Fitting a Nanobody to a Helical Site on 3-Oxoacyl-ACP Synthase

How does a binder cover a surface where greasy side chains sit among charged and polar ones? Burying the first kind is favorable, but burying the second is costly unless they find new partners. A largely helical site on 3-oxoacyl-ACP synthase from an unclassified Limnohabitans poses this problem to a nanobody. Every structure and effect here is a computational prediction, and none is confirmed by experiment.

Target sequence: MADVLPYLACGEESAVYAFTGRLQSALPADAAQVLQRIADDEQGHANLIAAIQAELPAAGISISPLRLAQFFRRIEAATPAEHLARVAALDWAVCKLLQPLLRIGGPVSQAPLLHSAMCDLRQDEARHVRLARGLAQQMGFSATQQTAINLDMQQRLQRLMQPVHAALQRLRGQ

Starting nanobody: DVQLVESGGGLVQPGGSLRLSCAASESFFSISMFAWYRQGPGEQRELVAVITAKGTTDYADSVKGRFTISRDNAKNMVYLLMSNLRPEDTAVYYCNRVAFSPWGQGTQVTVSS

Computed backbone of the complex, before any changes:
Amino acid sequence: MADVLPYLACGEESAVYAFTGRLQSALPADAAQVLQRIADDEQGHANLIAAIQAELPAAGISISPLRLAQFFRRIEAATPAEHLARVAALDWAVCKLLQPLLRIGGPVSQAPLLHSAMCDLRQDEARHVRLARGLAQQMGFSATQQTAINLDMQQRLQRLMQPVHAALQRLRGQ
Amino acid sequence: DVQLVESGGGLVQPGGSLRLSCAASESFFSISMFAWYRQGPGEQRELVAVITAKGTTDYADSVKGRFTISRDNAKNMVYLLMSNLRPEDTAVYYCNRVAFSPWGQGTQVTVSS
């Protein structure tokens, strides 16, 4: 977990970016309030991961802020609807990444406080996927379009996470 | 919307230094990742420096060792200290969040003998 948590923390910080700024100003006030609540949740997740990291050994692999910045720049969309669809796809890809790591009997489950915290994060991410997808759908983004964006985002996330691939494989149950 | 205002550009001789400033006026500053970009005449905008919320920095190879990005969370300011400037550093410089924010006006840096 020590090598993977820095990437998850950067993911949580980046989710705050995805839900703030441009999208809030382009949407009705009630939709903007939903996105603000999501951004607040992502801030709480980043704080929680930081507290957990303080209890763990230092990571052996450093984060590349330049690669992270390029990743988010490349996924920025021209329209609010497409942007929401991409946010939903990113959160969905994170949920898919986390699911096998949090299984009962896996290495993460051997640390009950860490496991419980990570399960709560995944549940919040899943709720955020439903909310962002719902808004994108209301703005005209079809399920077929969303599926294509989901798969593309999963591949992009896998490329971003490549430096910690071995750590991820060990946590999955190897 | 995030409102970002760049300043500090100007005309400087090769080998000179400038410090660019970026003022942000929004509640998410301390948790945001910021970057400096530049766009030269007839070129695409390129990422030159980035700083995370925790203060970790990274740089494009073309500016590594010459440019320093920093932040002041108390003042909501992001800075770019540019040293040993070269004519190829001539560009409009933009400060922005890493993604999902509109571009500001930028600040012109001209390096000319």
């Amino acid at each position: 977990m020590a090598d993977v948590l820095p990437y998850l923390a950067c993911g949580e910080e980046s989710a705050v970016y995805a839900f703030t700024g441009r999208l809030q100003s382009a949407l009705p006030a009630d939709a903007a309030q939903v996105l603000q609540r999501i951004a607040d949740d992502e801030q709480g997740h980043a704080n929680l991961i930081a507290a957990i990291q303080a209890e763990l050994p230092a990571a052996g692999i450093s984060i590349s802020p330049l690669r992270l910045a390029q990743f988010f720049r490349r996924i920025e969309a021209a329209t609010p609807a497409e942007h929401l669809a991409r946010v939903a796809a990113l959160d969905w890809a994170v949920c898919k990444l986390l699911q096998p790591l949090l299984r009962i009997g896996g290495p993460v489950s051997q640390a009950p406080l860490l496991h419980s915290a990570m399960c709560d994060l995944r549940q919040d991410e899943a709720r955020h996927v439903r909310l962002a997808r719902g808004l994108a759908q209301q703005m005209g983004f079809s399920a077929t379009q969303q599926t294509a964006i989901n798969l593309d985002m999963q591949q992009r996330l896998q490329r971003l996470m490549q430096p910690v691939h071995a750590a991820l494989q060990r946590l999955r149950g190897q | 919307d995030v409102q970002l205002v760049e300043s500090g550009g100007g005309l400087v001789q090769p080998g000179g230094s400038l410090r660019l400033s970026c003022a942000a006026s929004e509640s998410f500053f301390s948790i945001s990742m910021f970057a400096w970009y530049r766009q030269g005449p007839g070129e695409q905008r390129e990422l030159v420096a980035v700083i995370t919320a925790k203060g970790t920095t990274d740089y494009a190879d073309s500016v590594k060792g010459r440019f320093t990005i920093s932040r002041d969370n108390a003042k909501n300011m992001v800075y770019l200290l540019m040293s040993n400037l070269r004519p190829e550093d001539t560009a409009v410089y933009y400060c922005n969040r890493v993604a999902f924010s509109p571009w500001g006006q930028g600040t012109q840096v001209t390096v000319s003998s």

Numbering is sequential along each chain. All edits are to the nanobody, and each design is compared with its parent, the best design so far.

What happens with Ile31→His in CDR1 + Thr57→Tyr + Asp58→His in CDR2? The design is predicted to be strongly deleterious. In the parent, Ile31 rests against the target's Val16 and Gln43, Thr57 grazes its Pro65, and Asp58 contacts its Pro65 and Leu66, hydrogen-bonding to the Leu66 backbone. The new rings may fit poorly, but the variant has no reliable placement to inspect.

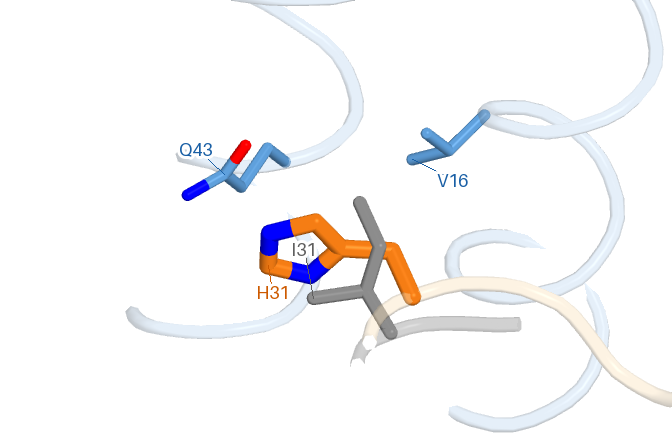
Ile31→His near target Val16 and Gln43, with the old side chain gray, the new one orange and target residues blue. The close-ups each come from a single predicted structure, whose polar contacts are dashed; the discussion ignores those that don't recur across predictions.

How about Thr57→Glu + Tyr59→Asp in CDR2 + Arg97→Tyr in CDR3? The predicted effect is neutral, so the parent stays. Both new acids remain peripheral. Tyr97, unlike the arginine, engages the target, touching Tyr17 and bonding through its backbone to Arg73. Such gains may be offset by the loss of the nanobody's Asp58 hydrogen bond.

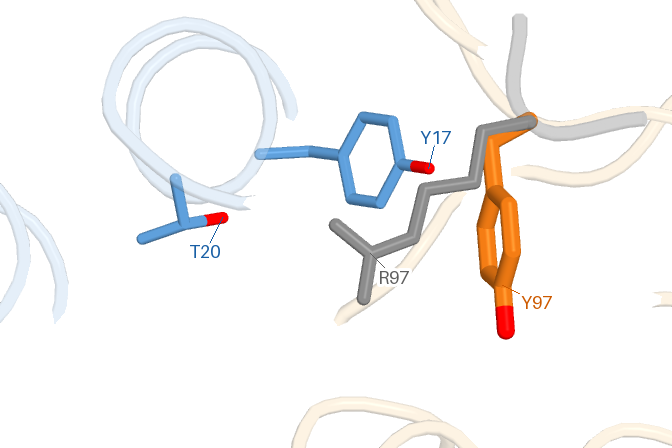
Arg97→Tyr with target Tyr17 and Thr20.

What does Asp58→Tyr + Phe100→Arg do? This pair is predicted to be highly deleterious. The parent's Phe100, in CDR3, lies against the target's Ala18, Ile75, Glu76 and His83. A flexible, charged arginine may replace that flat ring poorly, though the docking becomes uncertain and the edit at 58 could equally be responsible.

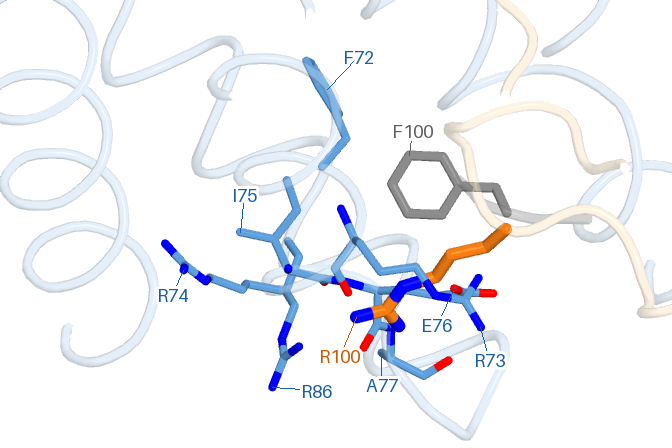
Phe100→Arg laid onto the parent's pose, near target Phe72, Ile75 and Glu76.

And Met33→Phe in CDR1 + Val98→Met in CDR3? The prediction is deleterious. Phe33 leaves the target's Leu68 for Cys10 and Glu13, while Met98 keeps valine's partners, Ala69 and Phe72, and adds Cys10 and Leu68. The nanobody's Asp58 loses its hydrogen bond. The extra bulk may rearrange the interface without improving its fit.

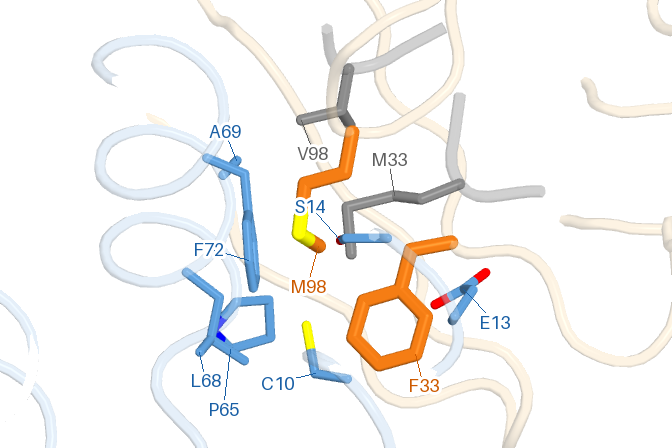
Met33→Phe + Val98→Met near target Cys10, Glu13, Leu68 and Phe72.

Does Ile31→Leu + Ser101→Ala make a difference? It is predicted to be neutral and is not kept. Leu31 retains the target's Gln43 but gives up Val16, and position 101 in CDR3 stays at the margin, near the target's Glu76. These modest changes appear tolerable.

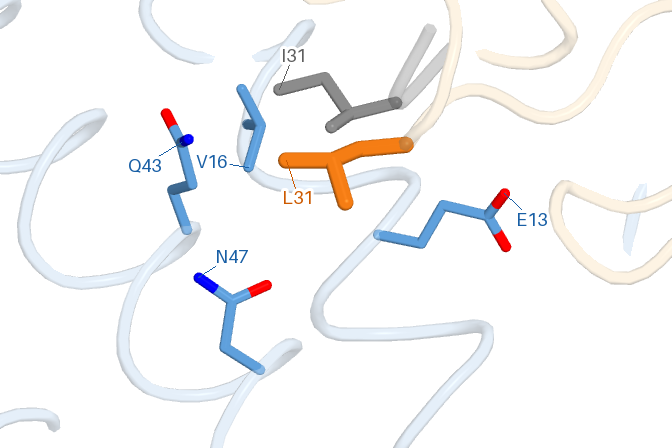
Ile31→Leu with target Val16 and Gln43.

What follows from Phe28→Ile + Asp58→Val? A large deleterious effect is predicted. CDR1 loses the ring that covers the target's Thr20 and Ala39, and CDR2 loses a hydrogen-bonding carboxylate. Either loss could matter, and no dependable complex emerges to distinguish them.

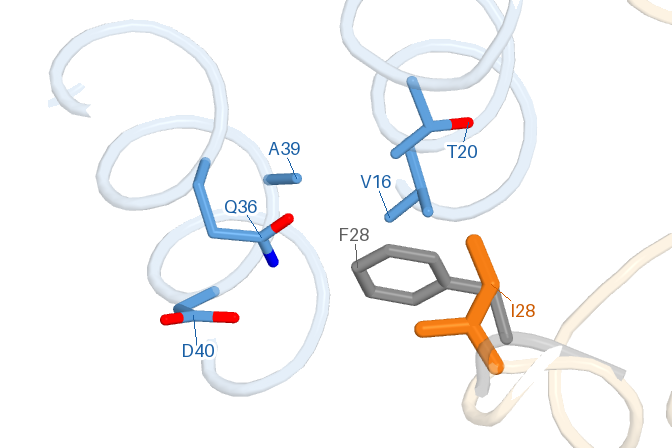
Phe28→Ile laid onto the parent's pose, near target Thr20 and Ala39.

How does Ser32→Trp in CDR1 + Thr52→Gln in CDR2 fare? It is predicted to be severely deleterious. The parent's small Ser32 and Thr52 sit against the target's Tyr17 and Pro65, respectively. Larger side chains may crowd these spots, although the model cannot settle on an arrangement.

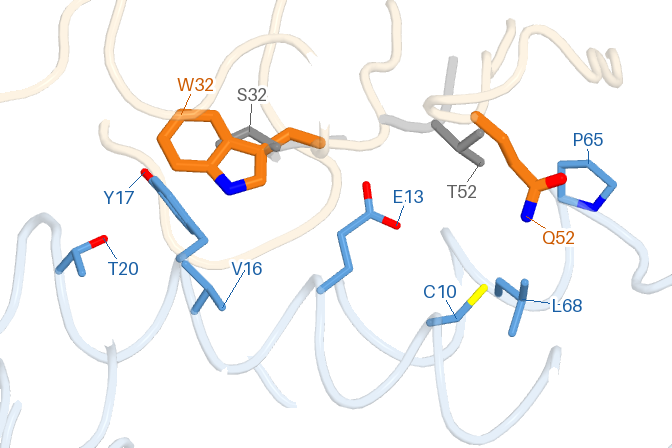
Ser32→Trp + Thr52→Gln near target Tyr17 and Pro65.

What about Lys54→Arg + Tyr59→Met + Phe100→Tyr? This design is predicted to be beneficial and becomes the parent. Arg54 in CDR2 hydrogen-bonds to the target's Gln53, which lysine only brushed, while Met59 remains peripheral. Tyr100 keeps the target's His83, trades Ala18 and Ile75 for Arg22 and Leu23, and bonds through its backbone to Glu76. A hydroxyl-bearing ring plausibly suits these more polar surroundings, though no edit can be credited alone. The gain comes despite the nanobody's Asp58 losing its hydrogen bond.

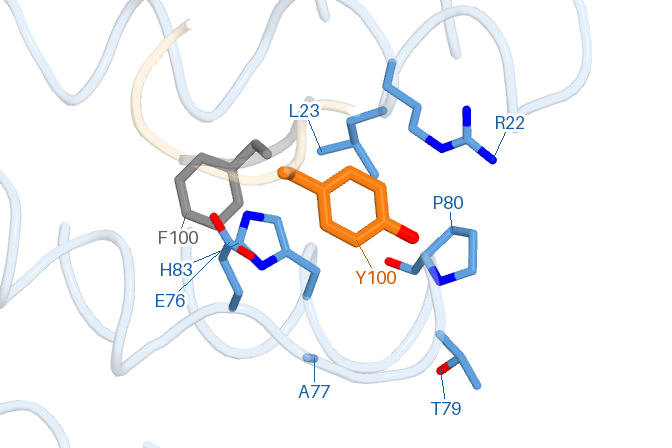
Phe100→Tyr with target Arg22, Leu23, Glu76 and His83.

What comes of Val50→Ile + Asp58→Gly + Pro102→Asp? The predicted outcome is strongly deleterious, with no trustworthy binding geometry. In the parent's CDR2, Val50 nestles among the target's Pro65, Leu66 and Ala69, with Asp58 alongside. Isoleucine may overfill that space while glycine leaves a gap, and replacing Pro102, which only skims the target's Arg22, could loosen CDR3.

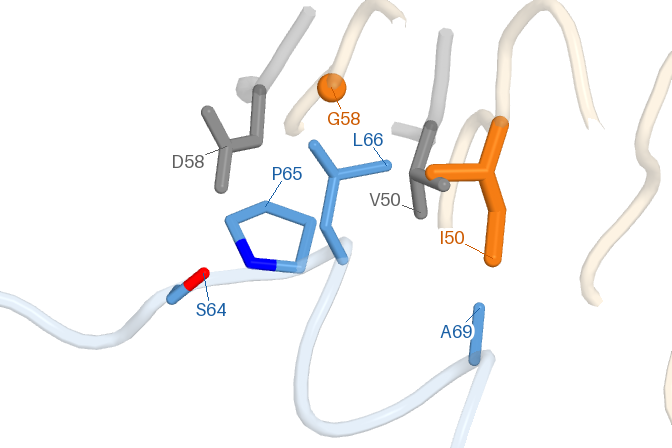
Val50→Ile + Asp58→Gly near target Pro65, Leu66 and Ala69.

Where does Val50→Phe + Val98→Leu lead? It is predicted to be very deleterious. Both valines meet the target's Ala69, and Val98 also meets its Phe72. The replacements are still hydrophobic, so size or shape is the likely difficulty, though their placement is unresolved.

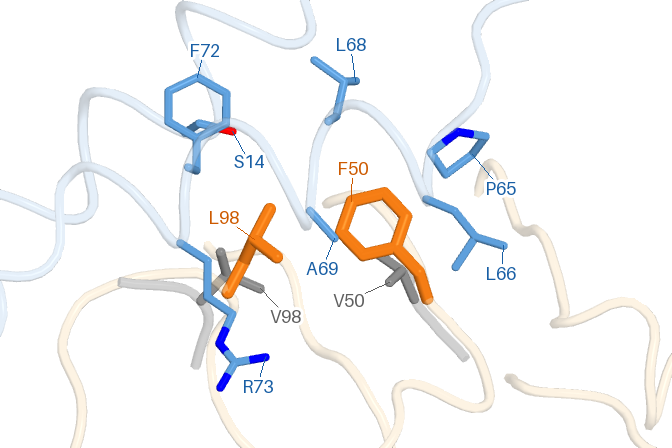
Val50→Phe + Val98→Leu near target Leu66, Ala69 and Phe72.

What is the effect of Ser32→Val + Asp58→Met? The prediction is sharply deleterious. Polar side chains facing the target's Tyr17 and its Pro65 and Leu66 become greasy ones, and no clear docking remains. Hydrophobic neighbors evidently do not guarantee that a hydrophobic replacement fits.

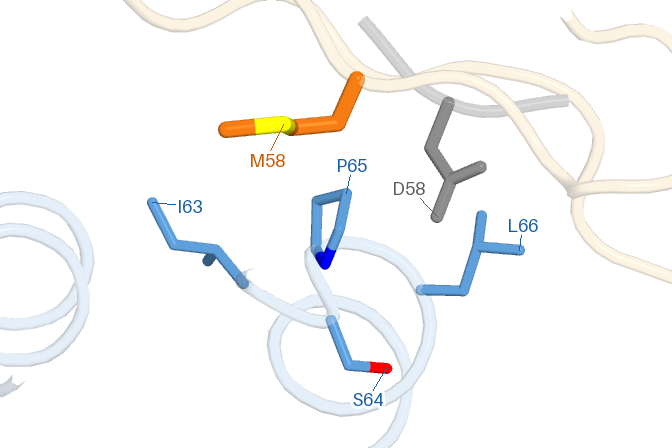
Asp58→Met near target Ser64, Pro65 and Leu66.

How does Ser32→Tyr + Tyr100→Phe compare? It is predicted to be deleterious. Tyr32 leaves the target's Tyr17 for Glu13 and a hydrogen bond to Gln43. Phe100 returns to the target's Ala18 and Ile75, abandoning Arg22 and Leu23. The nanobody's Ile31, Ala53 and Thr56 also lose contacts, suggesting a costly shift across the site.

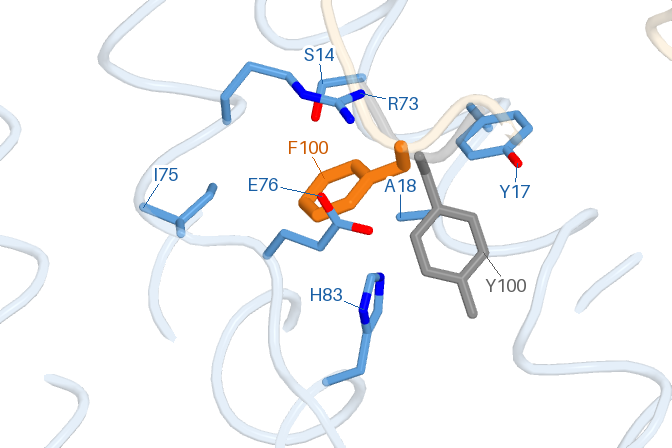
Tyr100→Phe with the parent laid onto the new pose, near target Tyr17, Ala18, Ile75 and His83.

What do Phe28→Trp + Ala99→Gly bring? A beneficial effect is predicted, making this the new parent. Trp28 keeps the target's Thr20 and extends to Val16, whereas position 99 in CDR3 has only glancing contacts before and after. The broader ring is a plausible cause, but glycine's flexibility may also help.

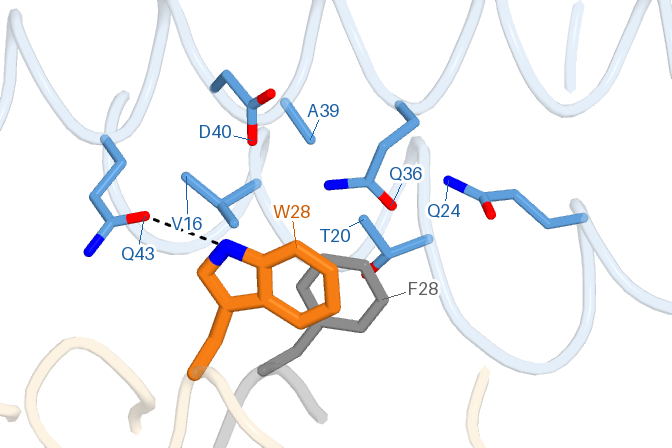
Phe28→Trp with target Val16 and Thr20.

And Trp28→Thr + Ser32→Gly + Tyr100→Pro? Together they are predicted to be deleterious. Thr28 and Gly32 make no lasting contact, giving up the target's Val16, Thr20 and Tyr17. Pro100 touches the target's Glu76 and His83 but loses Arg22, Leu23 and the backbone hydrogen bond. The smaller residues probably leave too much surface uncovered.

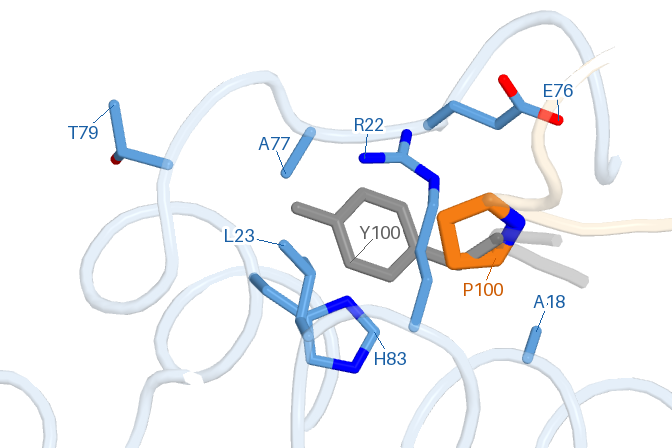
Tyr100→Pro with target Arg22, Leu23, Glu76 and His83.

What results from Ser32→Tyr + Asp58→Ser + Tyr100→Trp? The design is predicted to be strongly deleterious. Tyr32 touches the target's Val16 and Tyr17, and Trp100 extends to its Pro80 and bonds to its Ala77 backbone. Ser58 lacks the hydrogen bond that this parent's Asp58 makes to the target's Ser64, and the nanobody's Trp28 loses its contact with target Thr20. These contacts do not readily explain so large a drop.

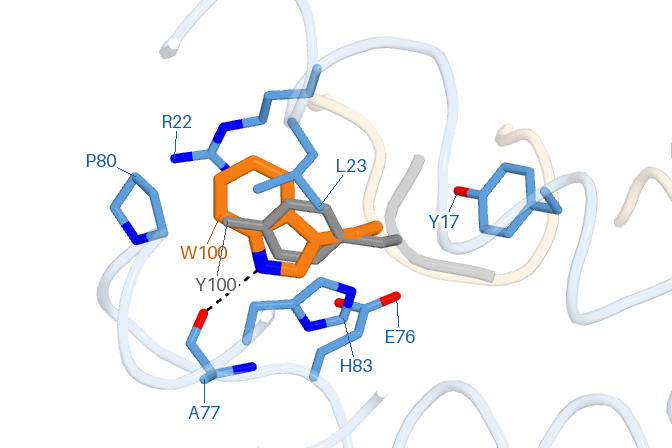
Tyr100→Trp with target Arg22, Ala77, Pro80 and His83.

What happens with Asn96→Trp + Ser101→Lys, both in CDR3? The pair is predicted to be beneficial and is carried forward. Asn96 hydrogen-bonds to the target's Arg73, whereas Trp96 lies against both Arg73 and Phe72, an aromatic face suiting a flat cation and another ring. Lys101 bonds to the target's Glu76 as Tyr100 stops doing so. That bond uses the lysine's backbone, so it is not evidence of a salt bridge. The nanobody's Met33 and Tyr37 gain contacts too.

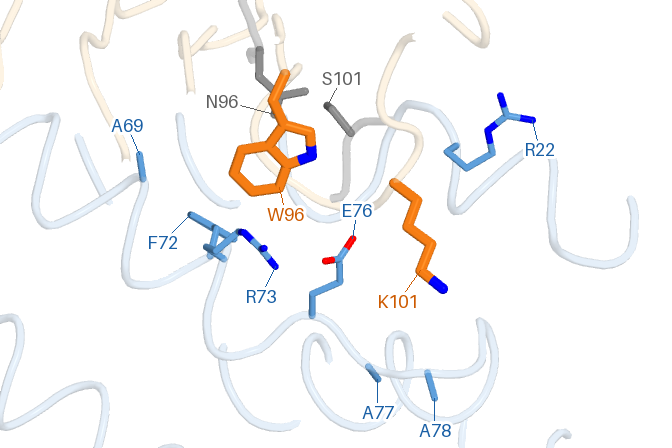
Asn96→Trp + Ser101→Lys with target Phe72, Arg73 and Glu76.

What does Trp28→Ile + Lys101→Ala do? Its predicted effect is deleterious, and the parent stays. There, Trp28 spreads over the target's Thr20, Gly21 and Gln24 and hydrogen-bonds to Gln36, while Ile28 merely grazes Thr20. Ala101 loses the bond to the target's Glu76, and the nanobody's Trp96 slips off target Phe72. Both edits may contribute.

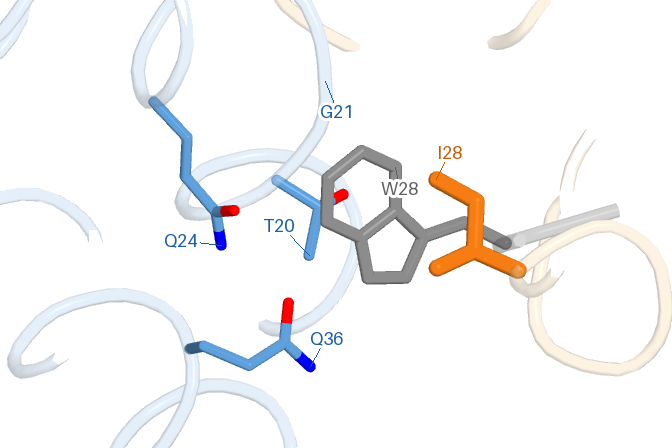
Trp28→Ile with target Thr20, Gly21, Gln24 and Gln36.

The best design therefore carries Phe28→Trp + Lys54→Arg + Tyr59→Met + Asn96→Trp + Ala99→Gly + Phe100→Tyr + Ser101→Lys. Together these are predicted to be strongly beneficial relative to the start, with a confidently modelled interface.

Final nanobody: DVQLVESGGGLVQPGGSLRLSCAASESWFSISMFAWYRQGPGEQRELVAVITARGTTDMADSVKGRFTISRDNAKNMVYLLMSNLRPEDTAVYYCWRVGYKPWGQGTQVTVSS

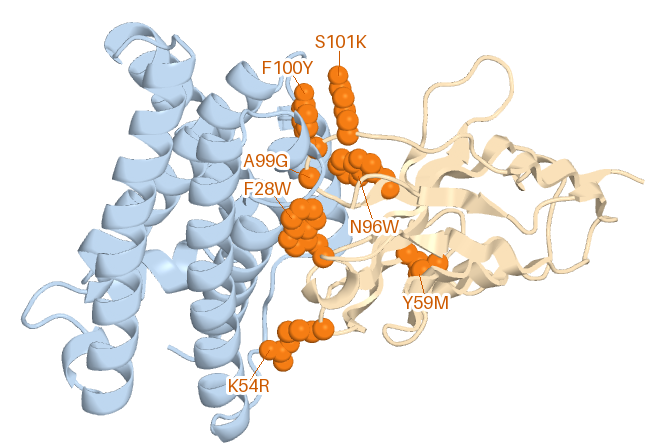
The whole final complex, with the target pale blue, the nanobody pale orange and side chains that differ from the start as orange spheres.

So what does this target want? The predictions favor aromatic rings with some polar character at three nanobody positions: Trp28 by the target's Thr20 and Gln36, Trp96 against its Phe72 and Arg73, and Tyr100 among its Arg22, Leu23, Glu76 and His83. They favor compact valines at 50 and 98, with Met33 and framework Leu47, over the target's hydrophobic stretch from Pro65 to Phe72. Position 31 appears to suit an aliphatic side chain, and Arg54 and Lys101 end up beside the target's Glu13 and Glu76.

The predictions disfavor shrinking the ring at 28, enlarging the valines, or replacing Ser32 or Asp58. Every design that does so fares worse, even though Asp58's hydrogen bond comes and goes. Since edits always arrive in groups, these are recurring patterns, and no single residue's contribution is isolated.